Student: How does a minibinder grip a surface where greasy side chains lie among charged ones, beside a strand with backbone hydrogen bonds to satisfy? That is the problem posed by this Rap1a immunity protein domain-containing protein from Alphaproteobacteria.

The target sequence is: MRHLLLPAAAISLFAAPVQAMPVREFIARWTAVGKLGEMARLDPELRRLVNELEAILEAWRADVDKGKATGEPIACPPPRGQAKFDSDKLMAYFKALSPAEQEVELKDGLYAYLNKTYPCPMA

The starting binder is: SASAARLRSLRPSGPFYLYGGIESVPREELEEELRWVERVLRSGAAPPELEEELREYRRELRRELRRRRRQ

This is the structural model for those sequences.
Amino acid sequence: MRHLLLPAAAISLFAAPVQAMPVREFIARWTAVGKLGEMARLDPELRRLVNELEAILEAWRADVDKGKATGEPIACPPPRGQAKFDSDKLMAYFKALSPAEQEVELKDGLYAYLNKTYPCPMA
Amino acid sequence: SASAARLRSLRPSGPFYLYGGIESVPREELEEELRWVERVLRSGAAPPELEEELREYRRELRRELRRRRRQ
């Protein structure tokens, strides 16, 4: 009965953390960890969620810098270290999205938020 | 340090300082951070592996606040 060792191959489909989560999942996980109050910052789940955000923010800032060098920036944020990332505003934006829009990957959702938050002036 | 920057970024609400060092944080926010670190350390709620990071963070916050008083 080679039968049940086939699920070992299915284990390789174990949604590795390498796959980006949809916005809907981020909302649920962020909300759940936030219920810990002051203890939330001690919880490994918050560290994991912040790591995801930081990776995306770093990629976004690199894309902004690349666009500035070519004269076609995707957004016009303040210099590094002067921008404040407000998670309450991010969560309000995400929760206002339709269910279909909440199925997009977190990276795409966060890019949309950041680009809308820091529009470039018109010439 | 990396530990201090990491702990600052772990906020479920309010602003993040994801791209700045401790020197860029307003004094009032450093004081709020210090109060938070002191409360957590007093409560004993931190896991042992985080307790050392929190004590290091407390030292860094105090050092930066002292530096600003000398200016």

Tutor: The binder has to cover the nonpolar patches without leaving buried polar groups unpaired. All structures and binding changes here are computed predictions, not laboratory measurements.

Student: What does L54->R do, in the binder's third helix?

Tutor: It is predicted to be damaging, so the starting design remains the current lead. The leucine has no stable contact with the target, and the mutant cannot be placed reliably, so contacts offer no explanation.

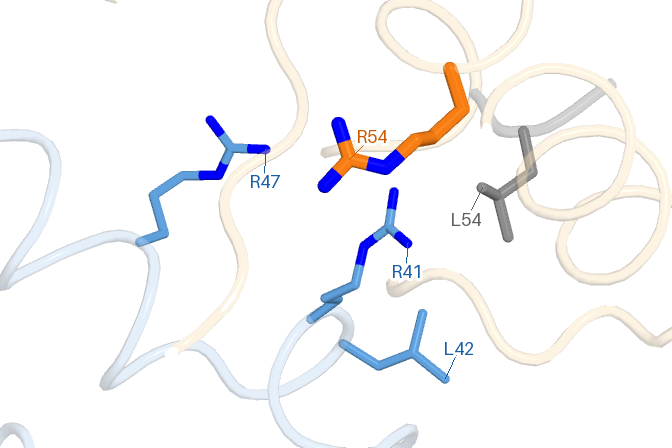
L54->R is shown with target R41, L42 and R47, with the old side chain gray, the new one orange and target residues blue. The close-ups each come from a single predicted structure, whose polar contacts are dashed; the text follows the consensus of the predictions, so the two can differ.

Student: And A45->Q, in a binder loop?

Tutor: This mutant is predicted to bind more tightly and becomes the current lead. Alanine and glutamine both only graze target M39 and L42, but binder P47 now rests against L42, so the benefit may be indirect.

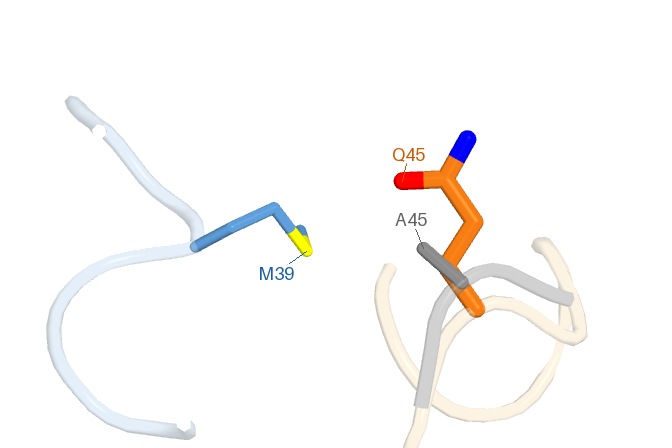
A45->Q is shown with target M39.

Student: What about the loop swap S24->H?

Tutor: Weaker binding is predicted, and serine stays. It hydrogen-bonds to the backbone of target G81. A bulkier ring might not manage that, though the mutant's placement is too uncertain to tell.

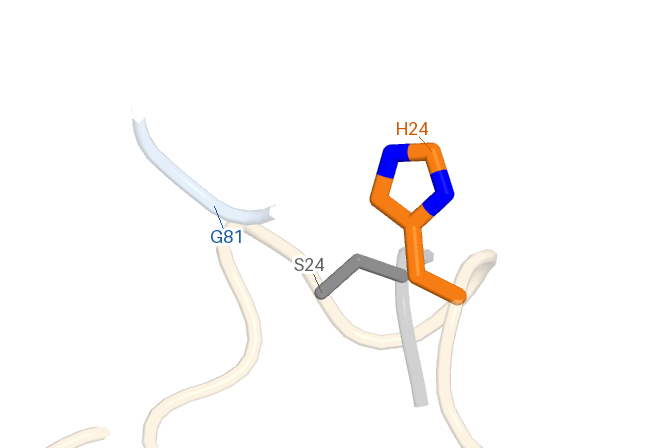
S24->H is shown with target G81.

Student: How does S9->N fare, just past the first helix?

Tutor: It is predicted to be highly advantageous and joins Q45 in the current lead. Both residues hydrogen-bond to target E54. Elsewhere, binder F16 gains packing against target E54 and L57, and binder L18 against target W60, while binder W36 and P47 leave target E38 and L42, respectively. Perhaps the amide holds E54 at a spacing that seats the following segment better.

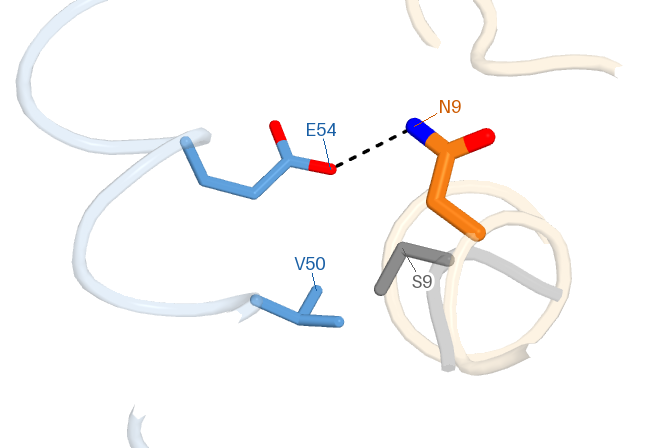
S9->N is shown with target V50 and E54.

Student: What happens with E53->F, in the third helix?

Tutor: The mutant is predicted to bind far more weakly and is dropped. Glutamate forms a salt bridge with target R47, whereas phenylalanine finds no lasting partner. Losing that charge pair is the likely cost.

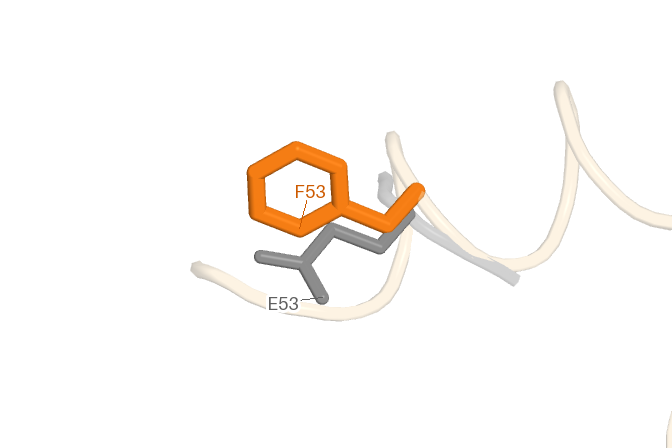
E53->F is shown with the old binder laid onto the new pose and no target residue near enough to draw.

Student: And R39->H, in the second helix?

Tutor: That is predicted to be tolerated, with essentially no change, so the current lead keeps arginine. Its salt bridge to target E38 disappears and histidine makes no steady contact, while binder P47 returns to target L42. This charge pair seems dispensable.

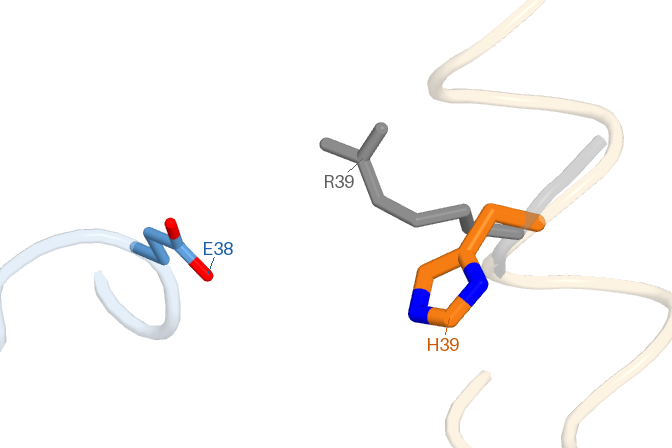
R39->H is shown with target E38.

Student: What does the loop swap P12->V do?

Tutor: It is predicted to be damaging, so proline stays. Valine keeps the backbone hydrogen bond to target W30 but trades packing on target A40 for W30, G34 and L46. Binder G14 also loses its backbone bond to target D88. Proline's rigid ring may help shape this loop.

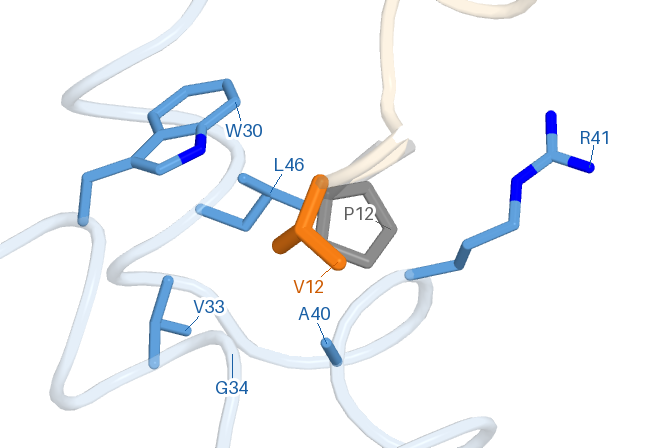
P12->V is shown with target W30, G34, A40 and L46.

Student: How about L18->W, just after the binder's strand?

Tutor: Much weaker binding is predicted, and the swap is discarded. Leucine nestles among target L57, W60, A83, F85 and Y118, with backbone hydrogen bonds to R61 and A83. Tryptophan loses both bonds and the packing on F85 and Y118, suggesting that it is too bulky for this pocket.

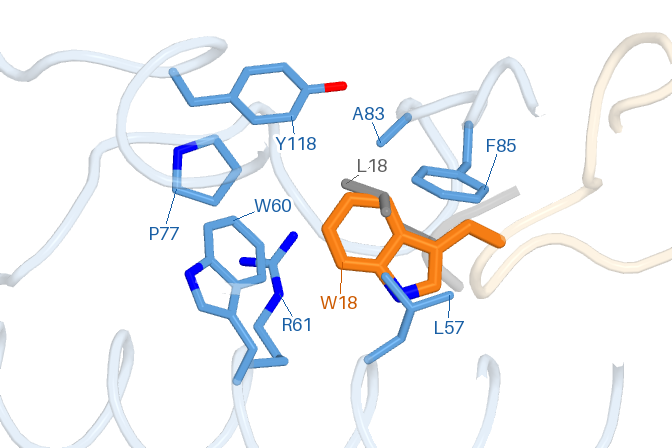
L18->W is shown with target L57, W60, R61, A83, F85 and Y118.

Student: And next door, Y19->F?

Tutor: This is predicted to be severely damaging, so tyrosine is retained. The ring still lies against target R61 and R80 but exchanges A83 for W60. Backbone bonds from binder G14 to target D88 and binder L18 to target R61 vanish. The hydroxyl shows no hydrogen bond to the target, so why it matters this much is unclear.

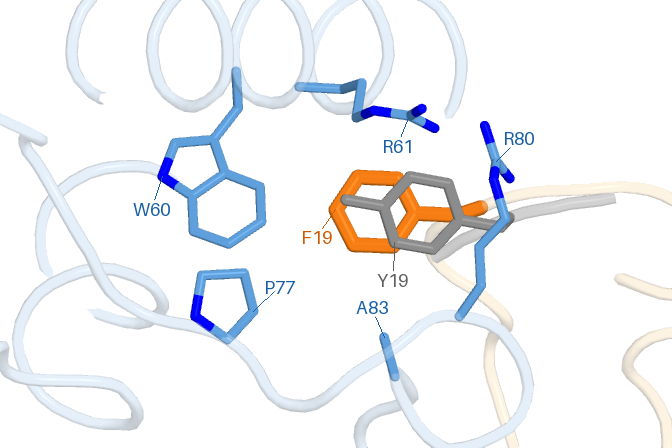
Y19->F is shown with target W60, R61, R80 and A83.

Student: What comes of R11->Y, in the loop before the strand?

Tutor: The mutant is predicted to bind much more weakly, leaving the current lead unchanged. Arginine lies against target R41 despite their like charges, and tyrosine keeps the packing while adding a hydrogen bond. That looks appealing locally, but binder L18 loses its contacts with target W60 and R61, which may outweigh it.

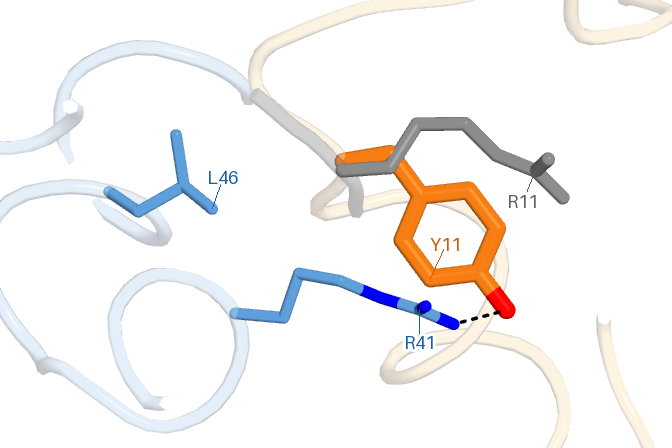
R11->Y is shown with target R41 and L46.

Student: And N9->K, in the same loop?

Tutor: It is predicted to be very damaging, and asparagine stays. Lysine replaces the hydrogen bond to target E54 with packing and a salt bridge. However, binder L10 loses its backbone bond to target R41, and binder F16 comes off target L53 and E54. Side-chain reach seems to matter more here than complementary charge.

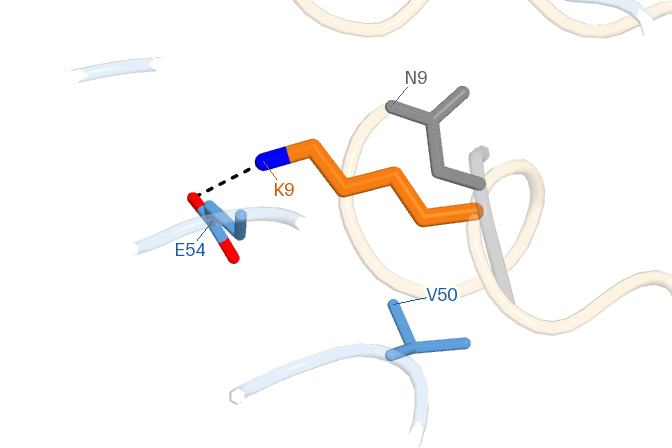
N9->K is shown with target V50 and E54.

Student: What about the neighbouring swap, L10->P?

Tutor: Far weaker binding is predicted, so it is set aside. Leucine sits against target L46, R47 and V50 and makes a backbone bond to R41. Proline, which restricts the backbone and lacks an amide hydrogen, only brushes R41 and L46. The binder shifts, separating its N9 from target E54 and its L18 from target W60 and R61. Leucine probably anchors the loop.

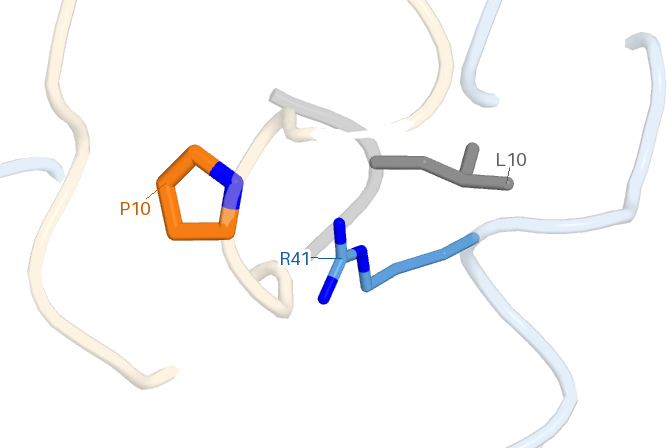
L10->P is shown with target R41, the old binder laid onto the new pose.

Student: How does L18->M fare?

Tutor: It is predicted to be damaging, though less so than tryptophan, and leucine remains. Methionine preserves both backbone bonds and most of the packing, but touches target K84 instead of W60. Leucine's compact branch apparently fills the pocket better than a flexible chain.

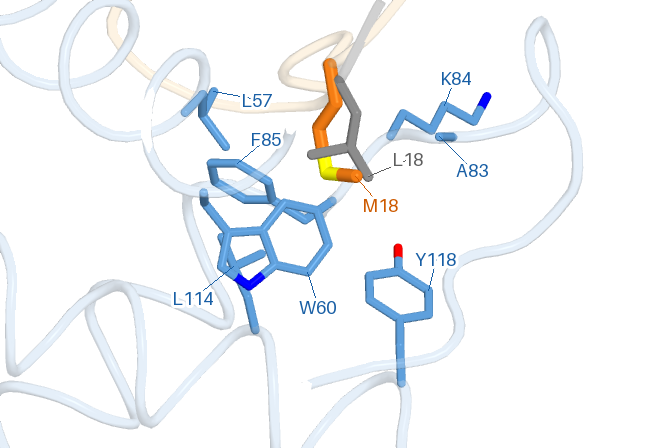
L18->M is shown with target L57, W60, K84, F85 and Y118.

Student: And F16->W, in the strand itself?

Tutor: This mutant is predicted to bind far more weakly and is not kept. Like phenylalanine, tryptophan pairs with the backbone of target F85 and contacts V50, L53, L57 and F85, but it misses E54. Binder L18 also loses its hold on target R61 and Y118, so the larger ring may unsettle its neighbours.

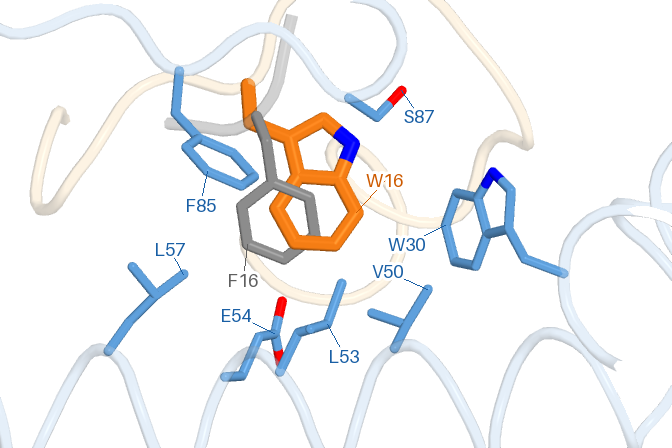
F16->W is shown with target V50, L53, E54, L57 and F85.

Student: What does L10->I do?

Tutor: It is predicted to be strongly damaging, so the current lead stands. Isoleucine keeps leucine's partners, yet the binder moves. Its N9 loses the bond to target E54 and its F16 leaves target L53 and E54, although its W36 gains hydrogen bonds to target E38. Branching next to the backbone may alter the loop's path.

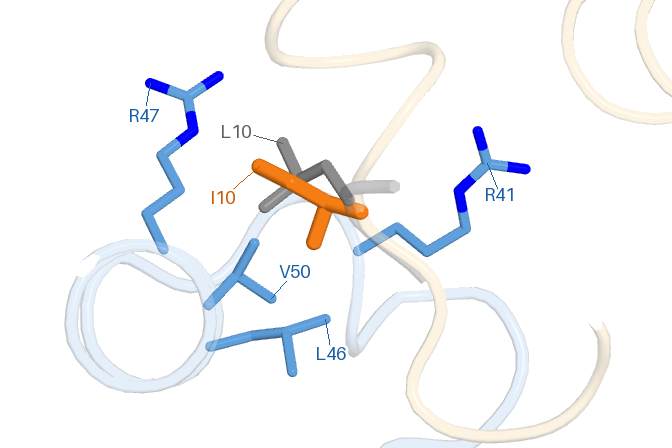
L10->I is shown with target R41, L46, R47 and V50.

Student: And L7->W, in the first helix?

Tutor: The swap is predicted to be advantageous and enters the current lead. Leucine only skims target R41 and R47, while tryptophan makes a backbone bond to R41 and lies against L42. Binder W36 also settles onto L42, so fuller cover of that nonpolar side chain plausibly explains the gain.

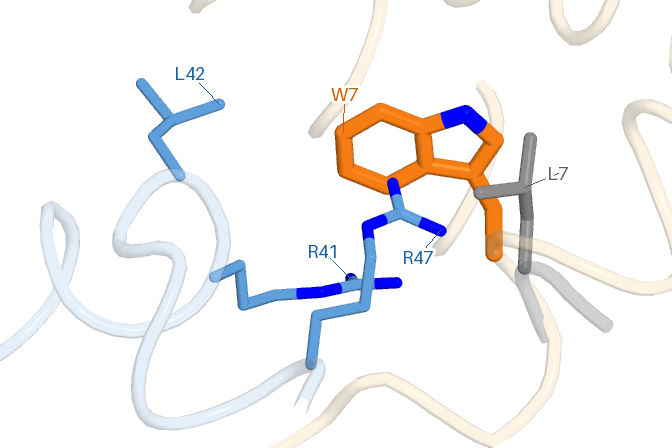
L7->W is shown with target R41, L42 and R47.

Student: Where does that leave the design?

Tutor: The best overall combines A45->Q, S9->N and L7->W. It is predicted to bind far more tightly than the start, with a confidently modelled interface.

Its sequence is: SASAARWRNLRPSGPFYLYGGIESVPREELEEELRWVERVLRSGQAPPELEEELREYRRELRRELRRRRRQ

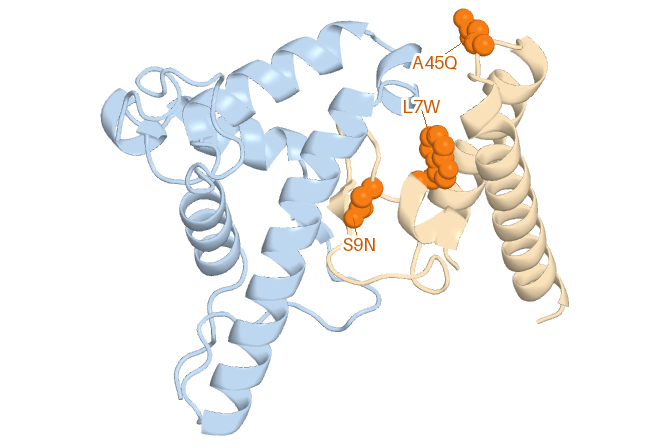
The final complex is shown with the target pale blue, the binder pale orange and the changed side chains W7, N9 and Q45 as orange spheres.

Student: So what does this target want from a binder?

Tutor: The predictions favor a precisely fitted loop and strand, with binder G14, F16 and L18 pairing with the backbone of target S87, F85 and A83. Along it, they favor leucine at 10 against target L46, R47 and V50, phenylalanine at 16 against target L53 and L57, leucine at 18 beside target W60, and tyrosine at 19 against target R61 and R80. Binder R11 and P12 also outperform their replacements.

Around that core, they favor asparagine at 9 for target E54, an acid at 53 for target R47, a large aromatic at 7 over target L42, and glutamine at 45 near target M39. They disfavor enlarging or reshaping the core's nonpolar side chains, and gaining an attractive local bond at the expense of contacts farther along the loop and strand.